Antibody Fv variants against a HAT C-terminal dimerisation domain

This site mixes nonpolar side chains with charged groups and exposed backbone, so a binder has to cover an oily surface while supplying partners for the polar atoms it takes away from water. The target is a HAT C-terminal dimerisation domain-containing protein from Omphalotaceae, and the binder is an antibody Fv. All structures and binding effects here are computed rather than measured.

Target sequence: MIAEDVKKLYTKMKEKLAAELQAYKGELPIALDCWTSPNHHTFMSISVSWLHNNENGEQLMTMLLDFLELPRSHSTENMAQAAVQTLREYGIEKKVSALPVHTKFELTYLRLS

Starting Fv: VH: QVQLQESGPGLVKPSETLSLTCTVSGFILDGYNFHWVRQAPGKGLEWLGVIDIDGDAAYNTPFTSRLTISVDTSKNQFSLKLSSVTAADTAVYYCARGNFWRLDHWGQGTLVTVSS VL: EIVLTQSPDFQSVTPKEKVTITCRASQSILILLHWYQQKPDQSPKLLIKHAATLMSGIPSRFSGSGSGTDFTLTINSLEAEDAATYYCQQTRSSPVTFGQGTKLEIK

This is the structural model for those sequences.
Amino acid sequence: MIAEDVKKLYTKMKEKLAAELQAYKGELPIALDCWTSPNHHTFMSISVSWLHNNENGEQLMTMLLDFLELPRSHSTENMAQAAVQTLREYGIEKKVSALPVHTKFELTYLRLS
Amino acid sequence: QVQLQESGPGLVKPSETLSLTCTVSGFILDGYNFHWVRQAPGKGLEWLGVIDIDGDAAYNTPFTSRLTISVDTSKNQFSLKLSSVTAADTAVYYCARGNFWRLDHWGQGTLVTVSS
Amino acid sequence: EIVLTQSPDFQSVTPKEKVTITCRASQSILILLHWYQQKPDQSPKLLIKHAATLMSGIPSRFSGSGSGTDFTLTINSLEAEDAATYYCQQTRSSPVTFGQGTKLEIK
Repeated sequence: MIAEDVKKLYTKMKEKLAAELQAYKGELPIALDCWTSPNHHTFMSISVSWLHNNENGEQLMTMLLDFLELPRSHSTENMAQAAVQTLREYGIEKKVSALPVHTKFELTYLRLS
Repeated sequence: QVQLQESGPGLVKPSETLSLTCTVSGFILDGYNFHWVRQAPGKGLEWLGVIDIDGDAAYNTPFTSRLTISVDTSKNQFSLKLSSVTAADTAVYYCARGNFWRLDHWGQGTLVTVSS
Repeated sequence: EIVLTQSPDFQSVTPKEKVTITCRASQSILILLHWYQQKPDQSPKLLIKHAATLMSGIPSRFSGSGSGTDFTLTINSLEAEDAATYYCQQTRSSPVTFGQGTKLEIK
């Protein structure tokens, strides 16, 4: 019961963020990053930044959307699929600029999005 | 800890091919890519191209006809060949690891002089 | 091709002062702008990613700001070891490009 109540609150917070990101005009700046732990596990982080209006004007906001452990038998296509899936869960995959390079990650990302 | 080191001849004659190797130590994981950047004496940074561990490469537009980047994953090595060099190709050549195109680890650089 | 124009090209600075360096992109690069520091006779070092995120181990006197086309690197209290050339880099569009550099020297 308590664990289910925490899951419901988390889902509500994620839905509010998704709605704000979906309402944001224009492309959303997405930051992708790989990080390798001291014990050699590699993670991919997916963050978003946007301009948020408050009492003091516009402020650049940054939020972590996901932090995913990459499989030991990793592939560039698996990374691209995970990134697209996270953006789809937030309903923003059409609002994100693709990276401009011609690597397998970027080509796979463009195909799936 | 990732370390990169460039190696190759420091002197190349005009019209010949400049050939460099970057040796990568540490763990190499899919999702990182590897770049060549050069810097002429007293000048800024010029991006040459990138390769991933599958051998898929992309080149800066001025170099598409002269530049080849290749990879030998069994040796953890990436190579650069620049054909038909002139004095304008004199520079320090860097290899670097790309994390979504940000160059978060760099080699020490190697000076290549193109001179008769 | 996206051109990055830095300002100034050169600045002679006094320790403990606040230093501001700008980078302007020829078209919007969102937040996909990154700052590098290159000390004399050394390789470049990634300092700030995504306009404002400091890399691990970078002193808090460094900060970055901006989005779209106008970006700023700030050193709030200059130290002698900060004498270097600073480059901005964009990763929005191929080819990846760098600004021309801003050289800081200590007075």

Residues are numbered sequentially along each chain, and binder residues are marked heavy or light. Each step mutates the reference, the best design up to that point, which is initially the starting Fv.

Step 1. Introduced into the binder, heavy F27→S, heavy W101→S and light K49→R compromise the predicted affinity. In the reference, heavy W101 rests on target V101 and T103, light K49 forms a salt bridge with target D33, and heavy F27 has no lasting contact. The variant cannot be placed reliably. Losing the broad indole surface is a plausible cause, but the mutations are not separated.

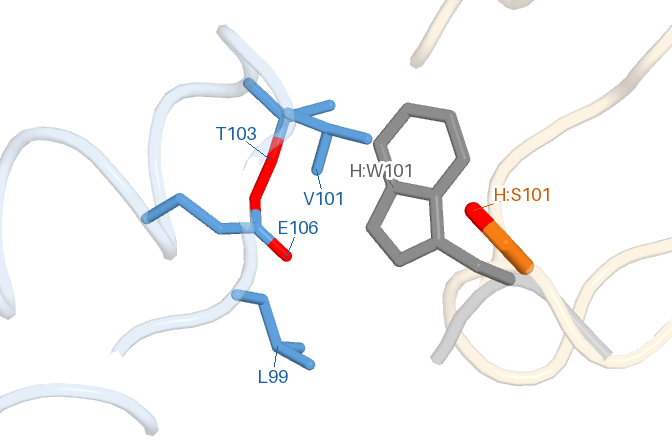
Heavy W101→S is overlaid on the reference pose near target V101 and T103, with the old side chain gray, the new one orange and target residues blue. Dashes in these pictures mark polar contacts in a single prediction; some don't hold up in repeat predictions, and the text doesn't count them.

Step 2. For binding the target, heavy L29→S with light H50→V is predicted to be detrimental. Heavy L29 only grazes target T36 and T42, while light H50 lies against target A31. No dependable complex emerges. Valine may fit that spot poorly, or serine may give the first heavy loop less support than leucine.

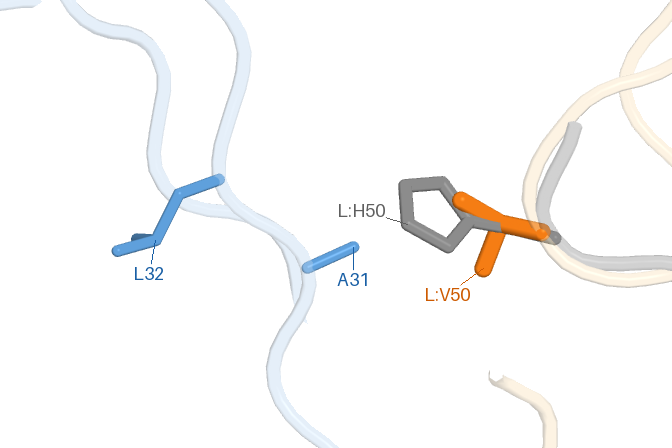
Light H50→V is shown beside target A31 and L32.

Step 3. Under heavy N99→Q and heavy W101→L, the interface is expected to weaken. Heavy N99 hydrogen-bonds to target D33 and the backbone of target C34. Glutamine keeps the amide but may overshoot these partners, and leucine offers target V101 less surface than tryptophan. Both ideas are tentative, as the variant's position is uncertain.

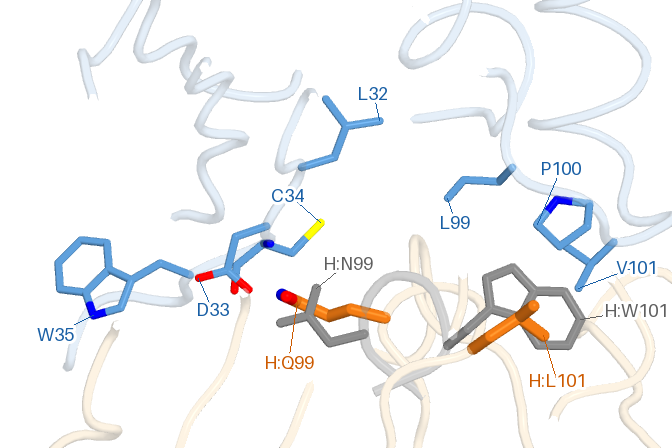
Heavy N99→Q and W101→L are overlaid on the reference pose near target D33, C34 and V101.

Step 4. Heavy D30→N, heavy F100→R and light H50→I produce a loss in predicted binding. Heavy D30 hydrogen-bonds to target H74 and T76, and heavy F100 sits among target L32, D33, C34, M79 and F105. Arginine probably suits that largely nonpolar patch badly, although no trustworthy model distinguishes this from the other changes.

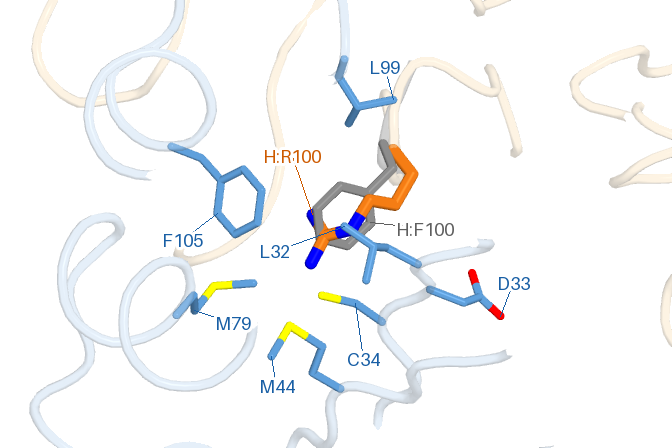
Heavy F100→R is overlaid on the reference pose among target L32, M79 and F105.

Step 5. Heavy D30→N, light I31→N and light S94→M give a lower computed affinity. Light I31 covers target P29 in the reference, whereas light S94 has no regular partner. The new contacts are unresolved, but asparagine is likely a poorer match than isoleucine for a proline ring.

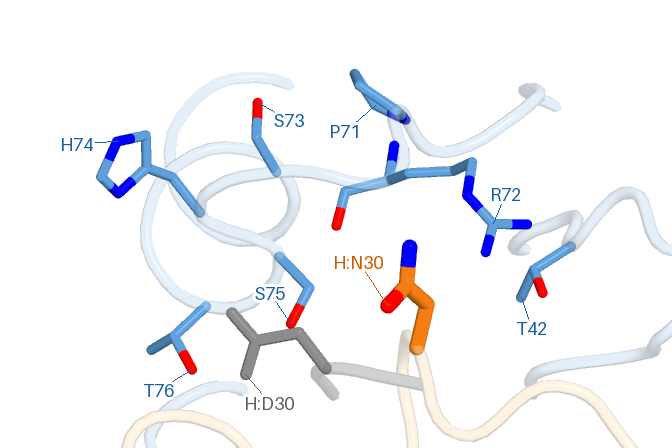
Heavy D30→N is shown near target H74, S75 and T76.

Step 6. Heavy D30→L, heavy F100→H and heavy W101→M are together detrimental to modelled binding. They remove a hydrogen-bonding side chain near target T76 and replace both aromatics at the tip of heavy CDR3. The variant finds no convincing placement, perhaps because polar histidine and flexible methionine cannot reproduce the packing of those rings.

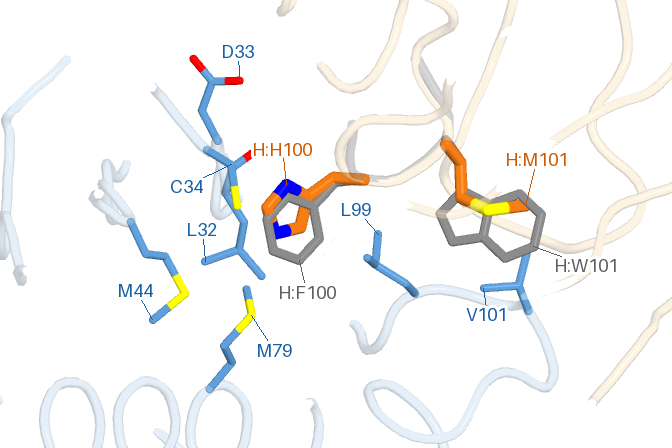
Heavy F100→H and W101→M are overlaid on the reference pose near target L32, M79 and V101.

Step 7. With heavy L29→P and light L30→K, the interface is predicted to become weaker. Light L30 lies on target P29, so lysine brings charge to a nonpolar contact, while proline may distort heavy CDR1. The variant's geometry is too uncertain to confirm either effect.

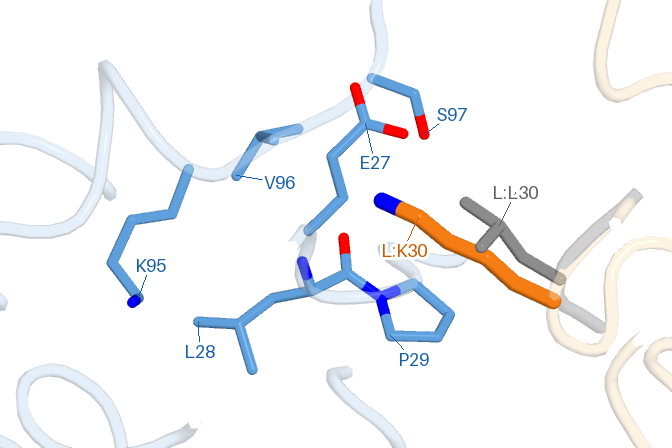
Light L30→K is overlaid on the reference pose near target E27, P29 and K95.

Step 8. Introduced into the reference, heavy G31→D and light L30→Y reduce predicted binding. Heavy G31 skims target T76 and M79, possibly leaving little room for a carboxylate, and tyrosine may fit target P29 less well than leucine. No reliable pose is available. The starting Fv remains the reference.

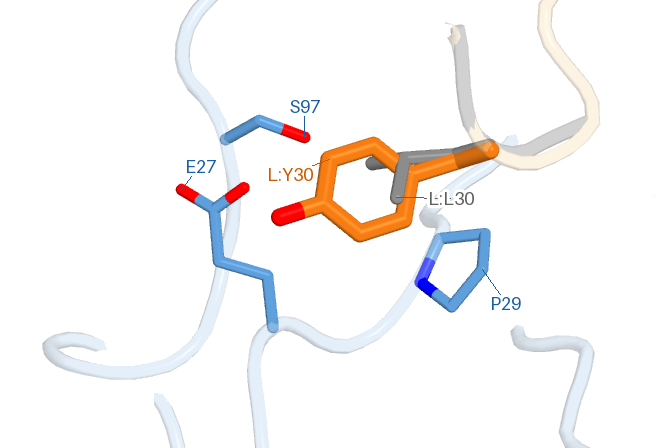
Light L30→Y is overlaid on the reference pose near target E27, P29 and S97.

Step 9. Heavy A58→H and light L32→Y give a greatly improved predicted affinity, and both are carried forward. Light L32 merely brushes target I30. The tyrosine packs against target I30, L99 and P100 and hydrogen-bonds to the backbone of target I30 and A98. Heavy position 58 goes from a faint contact with target H102 to none that persists. The tyrosine, whose ring and hydroxyl suit this mixed surface, is thus the likelier contributor, though it is not tested alone.

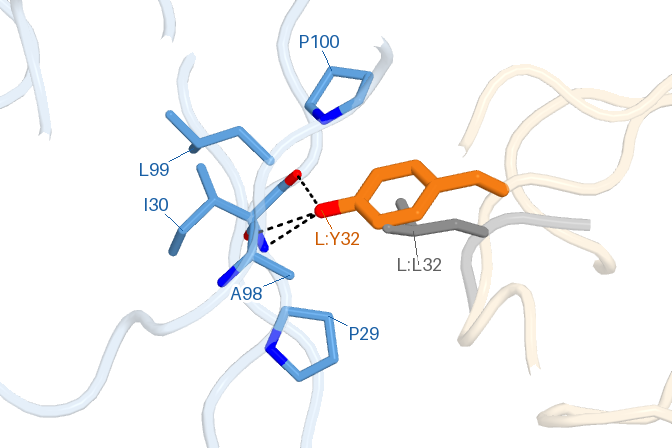
Light L32→Y is shown with target I30, A98, L99 and P100.

Step 10. For binding the target, heavy D30→A with heavy F100→M is computed to be detrimental. Alanine loses the hydrogen bonds to target H74 and only grazes target T42. Methionine keeps target L32, M44 and M79 but gives up target D33 and F105, suggesting that a flat ring fills this patch better than a flexible chain. Either loss could matter.

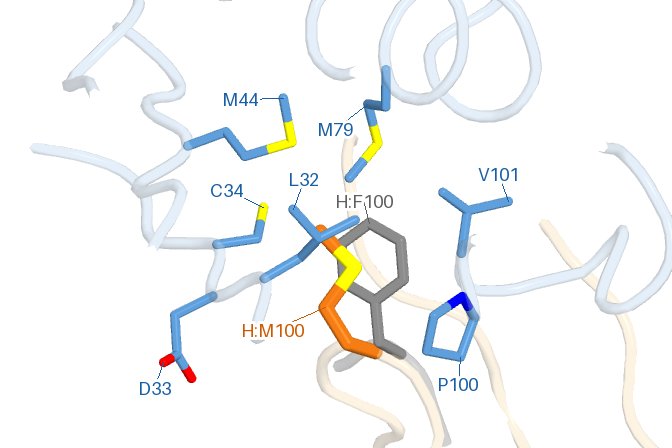
Heavy F100→M is shown among target L32, M44 and M79.

Step 11. Under heavy Y32→D, heavy N99→S and light Y32→A, the interface is expected to become much weaker. In the reference, heavy Y32 rests on target C34 and hydrogen-bonds to target T36, while heavy N99 bonds to the target C34 backbone. The variant has no credible pose. Stripping a tyrosine from each chain and shortening the asparagine probably removes several supports at once.

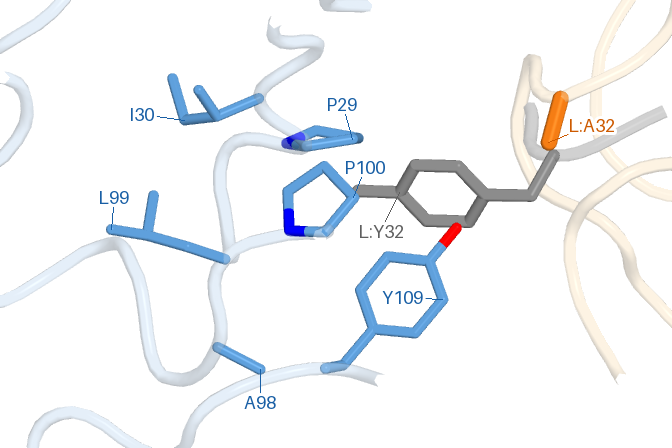
Light Y32→A is shown near target I30, L99 and P100.

Step 12. Heavy G26→Q, heavy Y32→R and heavy D56→S produce essentially no net change in predicted binding and are not kept. Arginine still lies along target C34 and bonds to its backbone, in place of the tyrosine's bond to target T36. Serine gives up a salt bridge to target K104, and glutamine loses a marginal contact with target H40. New contacts, from heavy D30 to target T36 and heavy W101 to target H102, may compensate.

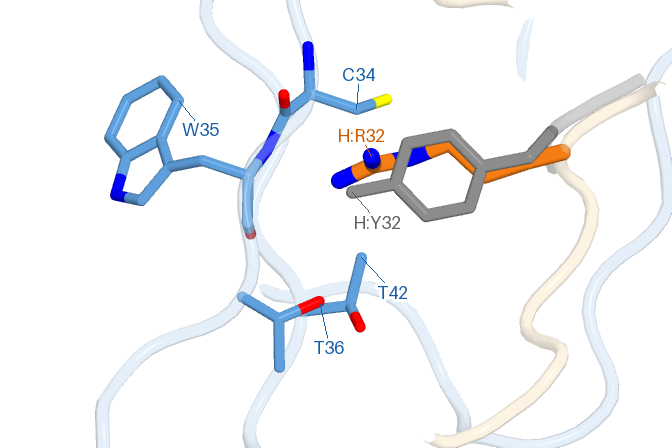
Heavy Y32→R is shown beside target C34, W35 and T36.

Step 13. Heavy G26→Y, light Y32→S and light T91→V severely compromise the computed affinity. The light tyrosine's packing and hydrogen bonds vanish, as does the main-chain bond between light T91 and target V101. Both replacements just brush target L99, and heavy Y26 finds no stable partner. Added bonds from heavy H58 to target H102 and light H50 to target D33 apparently cannot offset these losses.

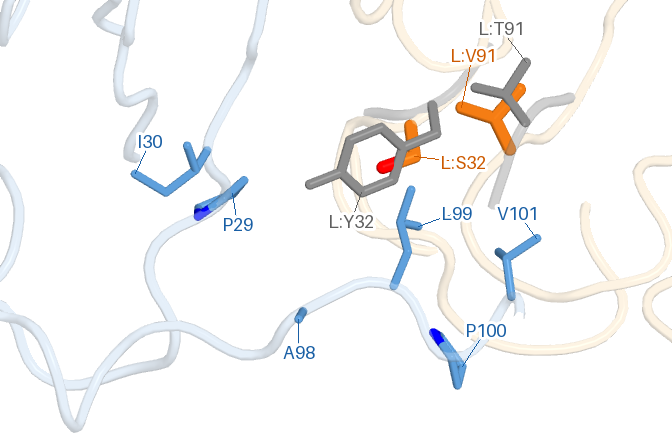
Light Y32→S and T91→V are shown near target I30, L99 and V101.

Step 14. Heavy I53→R, heavy D56→S and light S94→R are beneficial to predicted binding, and all enter the reference. Where light S94 hardly reaches target V101, arginine packs against it, hydrogen-bonds to the backbone of target H102 and T103, and pairs with target E106. Heavy S56 holds target K104 by a hydrogen bond instead of a salt bridge, while heavy position 53 still lacks a steady contact. Heavy N33, D52 and H58 also engage target T103. The reach and charge of light R94 offer the likeliest explanation, but its share is not isolated.

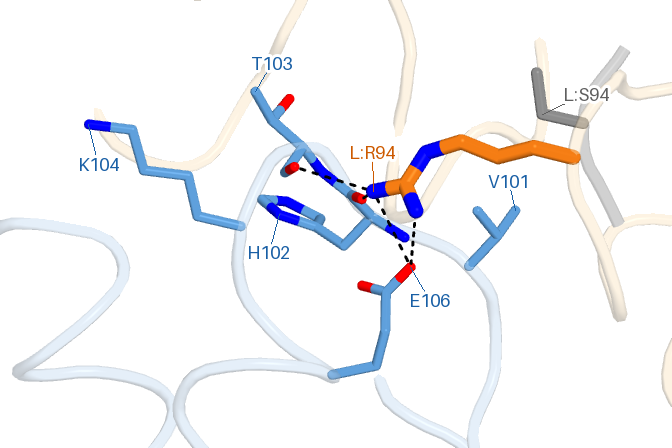
Light S94→R is shown with target V101, H102, T103 and E106.

Step 15. Introduced into this reference, heavy Y32→D, heavy N99→S and light Y32→A produce a large loss in predicted binding. As in step 11, they replace side chains that hold target C34, T36 and the patch around I30, and the complex cannot be modelled with confidence. The contacts added in step 14 seem unable to substitute for them.

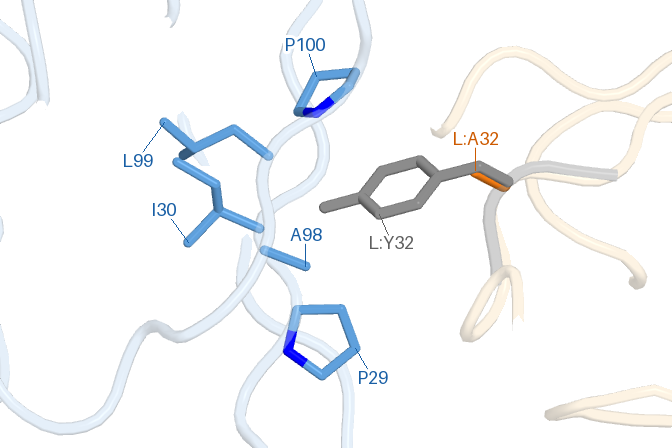
Light Y32→A is overlaid on the reference pose near target P29, I30, L99 and P100.

The best design overall is that of step 14, with predicted binding far better than at the start. It carries heavy I53→R, D56→S and A58→H, and light L32→Y and S94→R.

Final Fv: VH: QVQLQESGPGLVKPSETLSLTCTVSGFILDGYNFHWVRQAPGKGLEWLGVIDRDGSAHYNTPFTSRLTISVDTSKNQFSLKLSSVTAADTAVYYCARGNFWRLDHWGQGTLVTVSS VL: EIVLTQSPDFQSVTPKEKVTITCRASQSILIYLHWYQQKPDQSPKLLIKHAATLMSGIPSRFSGSGSGTDFTLTINSLEAEDAATYYCQQTRSRPVTFGQGTKLEIK

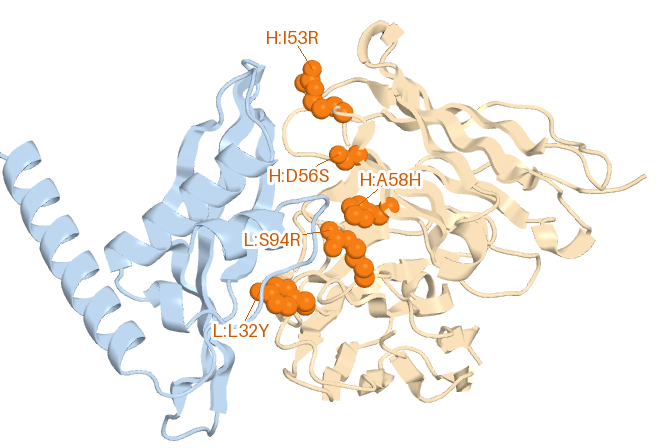
The final complex is shown with the target pale blue, the binder pale orange and side chains that differ from the start as orange spheres.

The predictions favor aromatic packing bordered by hydrogen bonds to the target backbone, although every preference is inferred from combined mutations. On the light chain, that means tyrosine at 32 against target I30, L99 and P100, nonpolar residues at 30 and 31 over target P29, and arginine at 94 reaching target E106. On the heavy chain, it means F100 among target L32, M44, M79 and F105, W101 across target V101 to T103, and N99 at the target C34 backbone. Heavy position 32 appears to accept tyrosine or arginine. Heavy R102 and light K49 supply positive charge to target D33.

The predictions disfavor combinations that shrink light Y32, replace the heavy CDR3 aromatics or heavy D30, or put polar side chains at light 30 and 31.